# Side-chain swaps in a minibinder against a GNAT family N-acetyltransferase

The target was a GNAT family N-acetyltransferase from Bacillales.

Target sequence: MIREILVSDAEEFLNLNKKLDLETKFMLYEENERTTSIEEQAKMIDSILNSYNSTIFVSQQESNLVGYILIHGGKMNRIKHKANLVIGILNKYCNKGIGRQLFQQTEDWAKTHGLKRLELSVMAHNKSAIALYKKMGFKIEGEQKCSLIVDGQIVDEYIMGKLL

Starting binder: SRRKRRKAEEMAAAIRAAVDPDDISITESTTSGTVTVDVEFLRLTREDVKKVKALRKEGGPFHLQQFGKIGFIQVS

Computed backbone of the complex, before any changes:
């Protein structure tokens, strides 16, 4: 089921993100510094939901959250017409159409909330994600060379955008 | 809570001076009588984390949430 996040989802959203962190290598902080409480997670969700150009959609399977998309709208007048997207889906639930469902819900919401542009970053070697984003109408607009260094390895990223 | 609010304003100013202000949004909020400085980053970097962490009181609260390059840091 795809639905907009509720503040009451704070515990499950925190649990989802802890699992996603274990599946990724792109943490920007030392591991012992991730001490977010359920209360602080709820505060972040409330802050997002109180922003007119931002929200979170979640994918719920049974009683658990298995994926999300964050729609993070611009905060300044000149960029408030666009949003940056972040998507996270547990590896076990990839290739089950959840990504497409999250993106479709995002596009519908974005159009009704006056957004004109959606954008995201993706690792250049992530062929399956890039293929999905292209199917959802995103186009590669640029490449950030050496955007990340992960375990001593250079990771380039594509910048992808979609006009609504 | 006037003293706590003044300290939060001083911390917010220090954060703005230490990181790129074009990539952040700083707000102050109150939860259960505690004034928190909430910093949203469009593109959070490791250097930004180090700078904000260094500005908190030793042993003070530091909460980081990361979503791709987007970051939320909460300090008090």
């Amino acid at each position: 089921m795809i639905r907009e996040i509720l503040v009451s989802d704070a515990e499950e959203f925190l649990n989802l993100n802890k699992k996603l962190d274990l599946e990724t290598k792109f943490m920007l902080y030392e591991e012992n510094e991730r001490t977010t409480s359920i209360e602080e997670q709820a505060k972040m969700i409330d802050s997002i939901l109180n922003s007119y150009n931002s929200t979170i959609f979640v994918s719920q399977q049974e009683s658990n959250l298995v994926g999300y998309i964050l729609i993070h709208g611009g905060k300044m007048n000149r960029i408030k017409h666009k949003a940056n997207l972040v998507i996270g889906i547990l590896n076990k639930y990839c290739n089950k159409g959840i990504g497409r469902q999250l993106f479709q819900q995002t596009e519908d919401w974005a159009k009704t909330h006056g957004l004109k542009r959606l954008e995201l970053s993706v690792m250049a070697h992530n062929k399956s994600a890039i293929a999905l984003y292209k199917k959802m109408g995103f186009k590669i607009e640029g490449e950030q060379k050496c955007s990340l260094i992960v375990d001593g390895q250079i990771v380039d990223e594509y910048i992808m955008g979609k006009l609504l | 809570s006037r003293r706590k609010r003044r300290k939060a304003e001083e911390m917010a100013a220090a954060i703005r001076a230490a990181v790129d202000p074009d990539d952040i949004s700083i707000t102050e909020s109150t939860t259960s009588g505690t004034v928190t400085v909430d910093v949203e980053f469009l593109r959070l970097t490791r250097e930004d984390v180090k700078k904000v962490k260094a500005l908190r009181k030793e042993g003070g609260p530091f909460h980081l949430q990361q979503f791709g390059k987007i970051g939320f840091i909460q300090v008090s």

All structures and effects were computed, by modelling and comparing complexes, and none was measured.

1. The first mutant carried F67Y, in the binder's third strand, where phenylalanine lay against target F13, M44, Y68, L70 and V86. Due to this swap, the predicted interaction was reinforced, and Y67 was carried forward. Tyrosine still met target F13 and M44, reached N17 and hydrogen-bonded to Q41. Its hydroxyl probably suited the polar rim of an otherwise hydrophobic pocket.

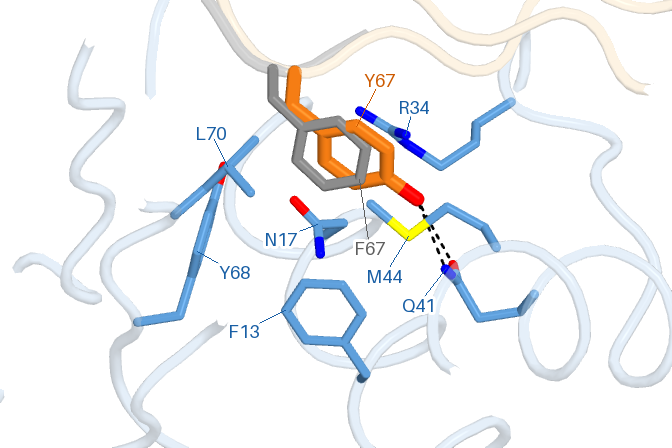
F67Y among target F13, N17, Q41 and M44, with the old side chain gray, the new one orange and target residues blue. These views use one predicted model apiece and draw its polar contacts as dashes; the text counts only contacts that most of the models share.

2. L42R altered a loop residue whose backbone hydrogen-bonded to target Q144. So edited, the binder was predicted to bind far less strongly than the best design so far, and leucine stayed. The mutant could not be placed reliably on the target. A backbone bond needs no particular side chain, so the old contact did not explain the loss.

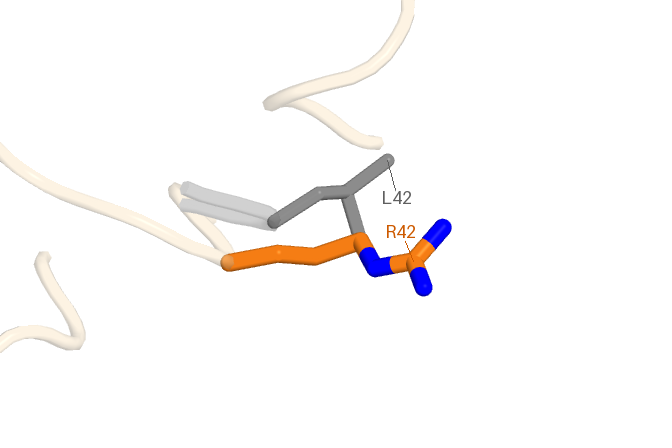
L42R, with no target residue near enough to be drawn.

3. V49G/Q74R changed a second-helix valine that touched target L28 and a fourth-strand glutamine that touched target K43. With this pair, the modelled binder ended up binding far worse, and both swaps were dropped. No dependable binding geometry emerged. Glycine may have cost packing and helix stability, or arginine may have been repelled by the target lysine.

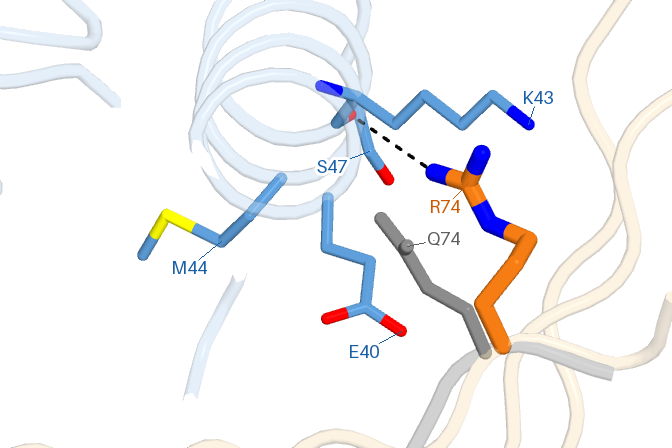
Q74R beside target E40, K43, M44 and S47.

4. K53W/Q66E/Y67F restored phenylalanine at the pocket and replaced two other residues. Binder K53, in the second helix, touched target Y29 and formed a salt bridge with E33; binder Q66, in the third strand, lay against target L28 and Y29 and made backbone hydrogen bonds to Y29 and R34. Predicted affinity fell sharply, and the mutant was set aside. Its placement was uncertain. Since F67 had been tolerated at the start, the other swaps were the likelier culprits.

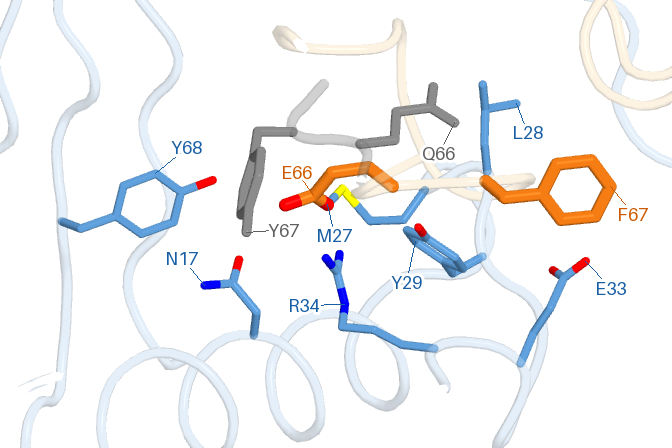
Y67F and Q66E with target N17, L28, Y29, E33 and R34.

5. K53Y/Q66V/Y67Q replaced the same residues, which met target E33, the L28–Y29 loop and the M44 pocket, respectively. These swaps were expected to weaken the complex greatly and were not kept. The model found no convincing arrangement. Losing a salt bridge and a well-packed aromatic ring was a plausible cause, although neither loss was isolated.

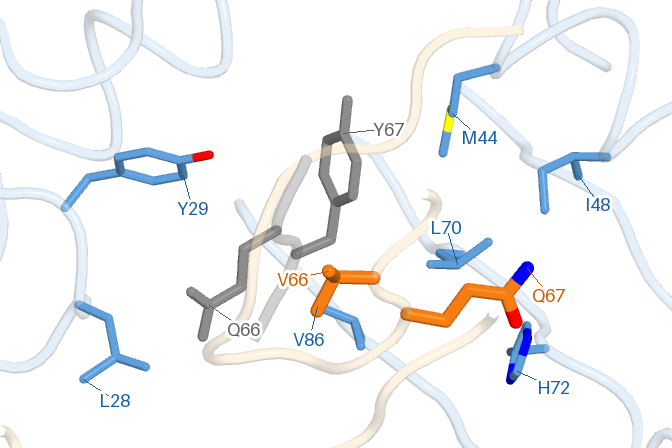
Y67Q and Q66V with target L28, Y29, M44 and L70.

6. D38Y/V49Y/I70H involved a second-strand aspartate that grazed target H72 and K75, the valine on target L28, and a fourth-strand isoleucine on target H72. Due to these swaps, the computed interaction was severely undermined, and all were discarded. The binder lacked a trustworthy position, perhaps because rings crowded sites that had held smaller side chains.

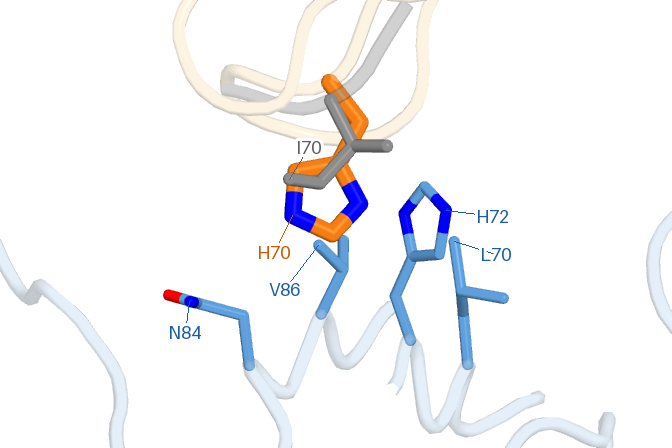
I70H near target L70, H72, N84 and V86.

7. Q66M/Y67M replaced the third-strand pair that spanned from target L28 and Y29 to the pocket at F13 and M44. With two methionines, the binder was predicted to hold the target far less strongly, so the earlier pair remained. No well-defined complex resulted. Flexible hydrophobic chains were apparently no substitute for the shape and polar groups of glutamine and tyrosine together.

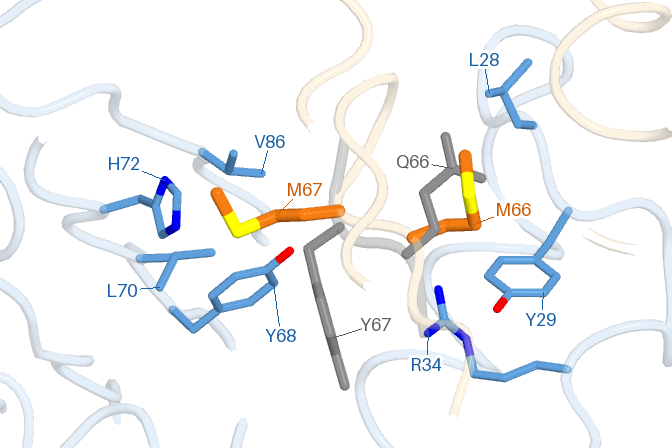
Y67M and Q66M with target L28, Y29, Y68 and L70.

8. T31E/R46Y/K69Y changed three polar residues. Binder loop residue T31 touched target S47 and N50; second-helix R46 formed a salt bridge with target E30; and loop residue K69 paired with target E157 and hydrogen-bonded to S121 and Q144. As for this combination, the binder ended up binding worse in the prediction, and it was rejected. Its contacts could not be assigned with confidence, but removing both salt bridges probably contributed.

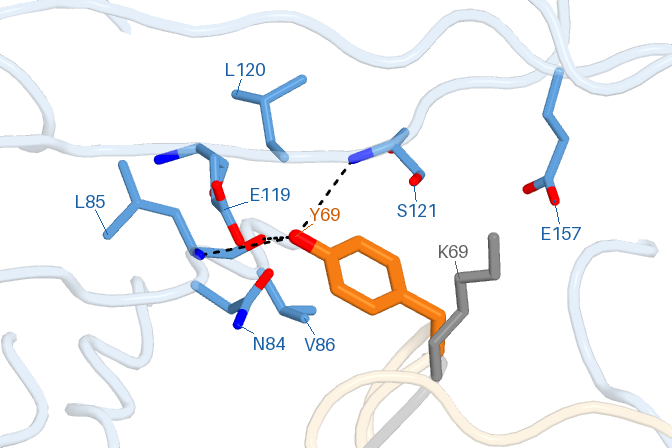
K69Y near target V86, E119, S121 and E157.

9. E40I/R46P replaced a second-strand glutamate, which hydrogen-bonded to target N84 but lay near the like-charged E119, and the arginine paired with target E30. Predicted affinity rose, making this the best design so far. The binder shifted: I40 settled on target H72, P46 met target S147 and L148, and binder S29 hydrogen-bonded to target D46 and N50. Relief of charge repulsion may have helped, but the swaps were not tested separately.

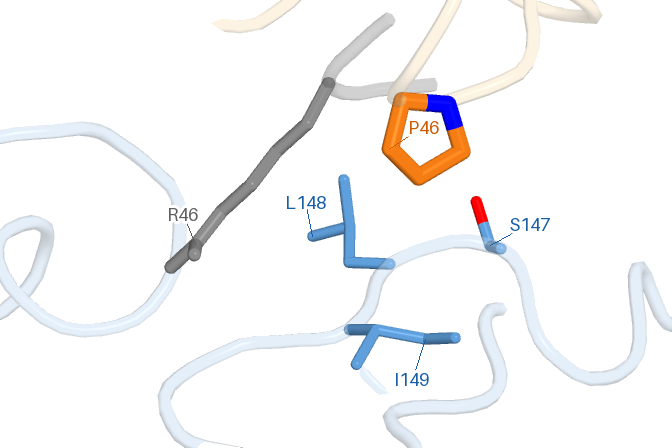
R46P beside target S147, L148 and I149.

10. F72D altered a fourth-strand residue nestled among target M44, I48, L70 and H72. The swap was expected to weaken the complex drastically, and phenylalanine was retained. The mutant had no reliable docking position. This largely hydrophobic patch probably could not compensate a small, charged aspartate for shedding its water.

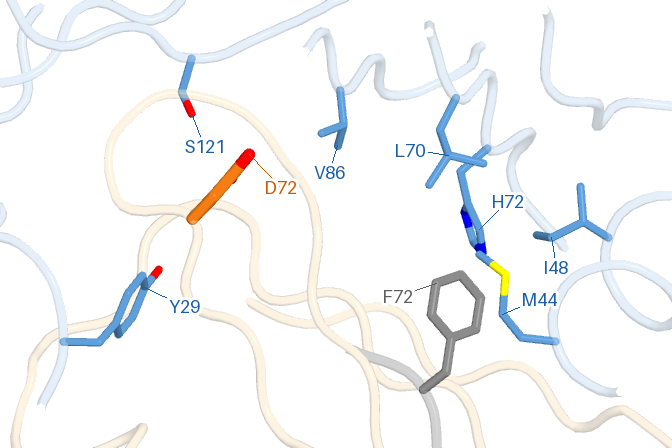
F72D among target M44, I48, L70 and H72.

11. P46K/G59R changed two second-helix residues, the proline on target S147 and L148 and a glycine without lasting target contact. Due to this pair, the modelled interaction was reinforced, and both were adopted. K46 lay against target L28, while R59 found no regular partner. Binder T27, L42 and R43 gained hydrogen bonds to target S47, Q144 and C146, respectively, as some other contacts lapsed, suggesting an indirect benefit.

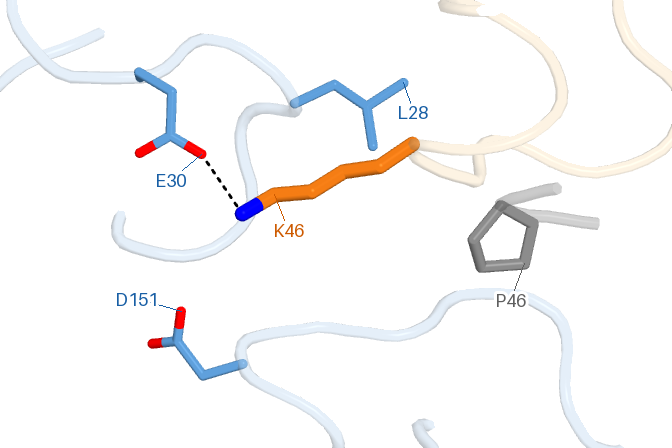
P46K with target L28, E30 and D151.

12. D23E/D38S replaced a first-strand aspartate that brushed target I79 and the aspartate that by now touched and hydrogen-bonded to target H72. Edited this way, the binder was predicted to bind far less strongly, and the mutant was abandoned. E23 reached target K75, but S38 made no persistent contact, and hydrogen bonds to target S47 and N50 disappeared. Serine may have been too short to hold the histidine.

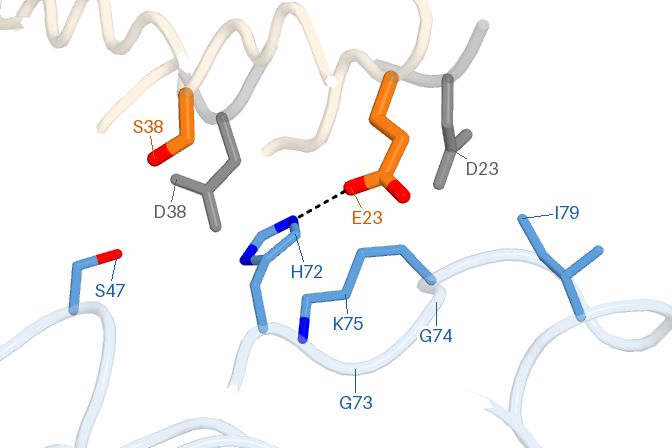
D23E and D38S with target S47, H72, K75 and I79.

13. K7R/D23E/G71L lengthened the aspartate near target I79 and changed first-helix and fourth-strand positions that had no stable target contact. The binder ended up binding better in the model, and all three swaps were carried forward. E23 touched target I79 and hydrogen-bonded to the K75 backbone, while binder H63 and Q65 gained hydrogen bonds to target E40 and Q41. Glutamate's reach may have helped, though R7 and L71, still without steady partners, could have acted through the fold.

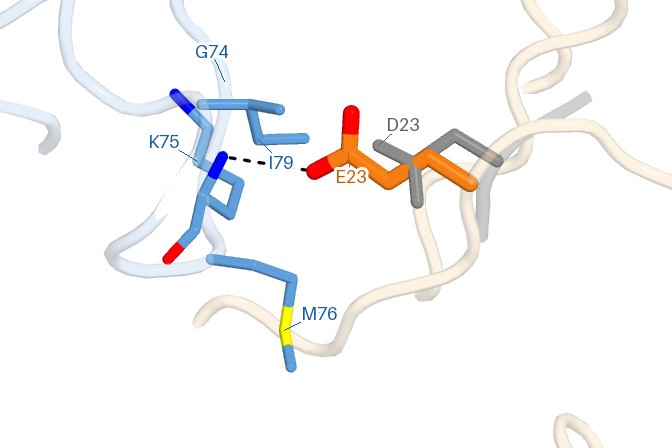
D23E beside target G74, K75, M76 and I79.

14. K46P returned proline to the second helix, where lysine now rested on target E30. Predicted affinity stayed about level, and the best design so far kept lysine. P46 only skimmed target L148, while binder R43 regained a hydrogen bond to the backbone of target C146. The positive charge at this position therefore seemed dispensable.

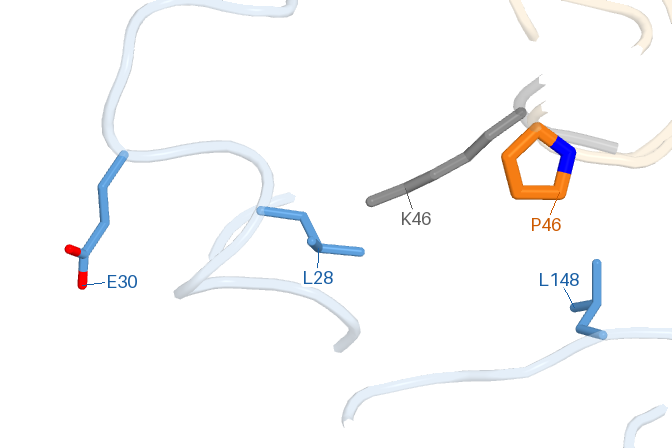
K46P with target L28, E30 and L148.

15. L42R/K46P changed the leucine bonded through its backbone to target Q144 and the lysine on target E30. The pair was expected to weaken the complex greatly and was not adopted. R42 kept the backbone bond and P46 touched target L28, but binder E23 and S25 lost their hold around target K75 and I79. Because K46P alone had been neutral, arginine appeared responsible.

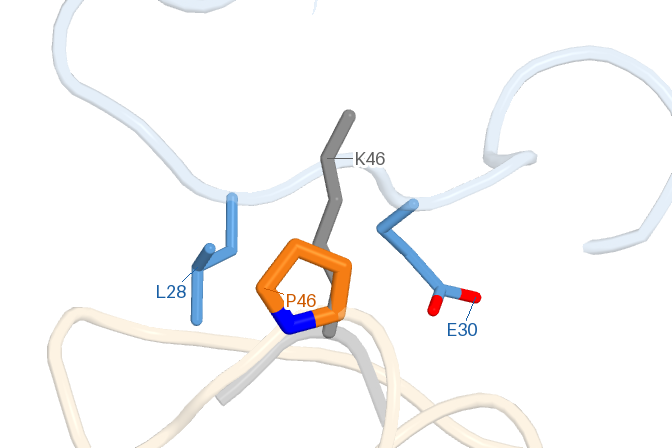
K46P beside target L28 and E30.

16. L42R/S76N combined the loop swap beside target Q144 with a change to the binder's last residue, which had no consistent target contact. Due to these swaps, the predicted interaction was badly undermined, and neither was kept. No credible placement was found. Earlier mutants made arginine the likelier cause.

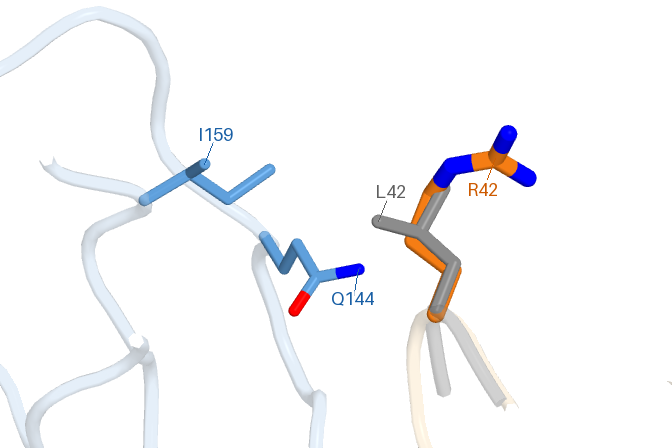
L42R near target Q144 and I159.

17. L42T/G68A replaced the same leucine beside target Q144 and a loop glycine that just reached target V86. With these swaps, the binder was expected to bind far less strongly, so both were dropped. T42 touched target H72 and A68 rested on V86, but binder S29 and T30 let go of target N50. Either a β-branched threonine or the loss of glycine's flexibility might have distorted a loop.

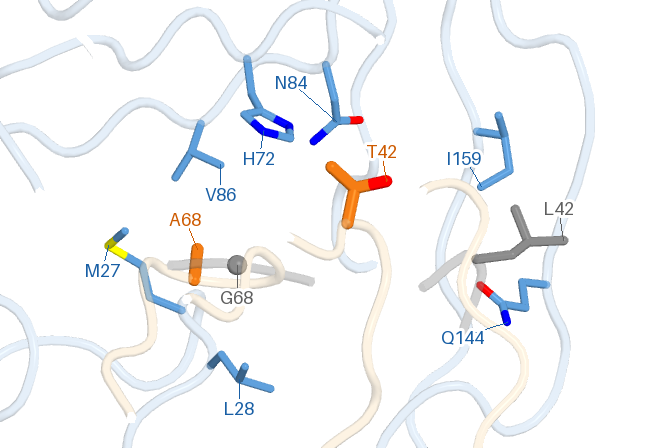
G68A and L42T with target L28, H72, V86 and Q144.

18. L42R/K46P/R56L changed the residues at target Q144 and E30, plus a second-helix arginine without sustained target contact. As for this trio, the binder ended up binding better in the prediction, and all were kept. P46 touched target L28, binder R43 hydrogen-bonded to the backbone of target S147, and binder I70 regained target V86. Yet R42 lay near the like-charged target K82, and L56 had no steady partner. Only R56L distinguished this from mutant 15, so it made the difference in this background, perhaps by adjusting the helix; direct contacts did not explain it.

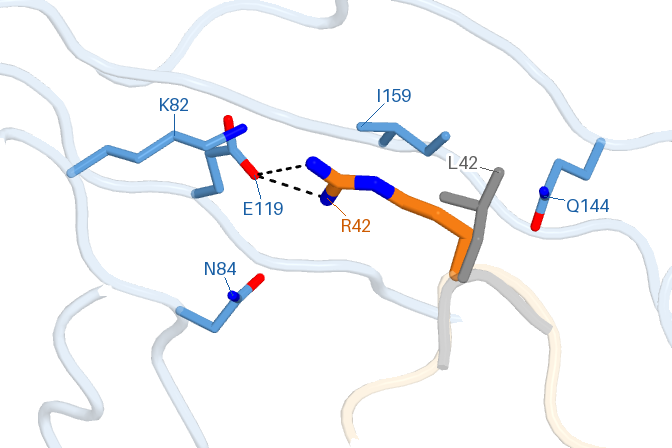
L42R with target K82, N84, E119 and Q144.

Mutant 18 was the best design overall, with a confidently modelled interface and far better predicted binding than the start. It carried K7R/D23E/E40I/L42R/R46P/R56L/G59R/F67Y/G71L.

Final binder: SRRKRRRAEEMAAAIRAAVDPDEISITESTTSGTVTVDVIFRRLTPEDVKKVKALLKERGPFHLQQYGKILFIQVS

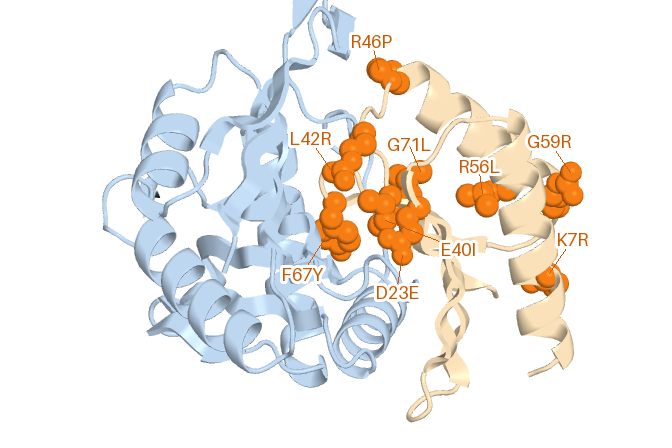
The final complex, with the target pale blue, the binder pale orange and side chains that differ from the start as orange spheres.

The predictions favored two aromatic anchors on the binder: tyrosine at 67, packing against target F13 and M44 while hydrogen-bonding to Q41, and phenylalanine at 72, covering target M44, I48 and L70. Around these, the preferred design surrounded target H72 with isoleucines at 40 and 70 and a hydrogen-bonding aspartate at 38, and covered target L28 with binder L44, P46, V49 and Q66. Binder K53 and K69 paired with target E33 and E157, glutamate at 23 reached the target K75 backbone, and small hydroxyl side chains at 29 to 32 met target D46 and N50. Support for these surrounding positions came mostly from combined swaps or modelled contacts alone.

The predictions disfavored aspartate at 72 and combinations that removed the ring at 67, replaced the paired lysines or put larger rings beside target H72. Position 46 accepted lysine or proline. Replacing binder L42 was disfavored except alongside R56L, which suggested that a residue without steady target contact could decide whether an interface swap was tolerated.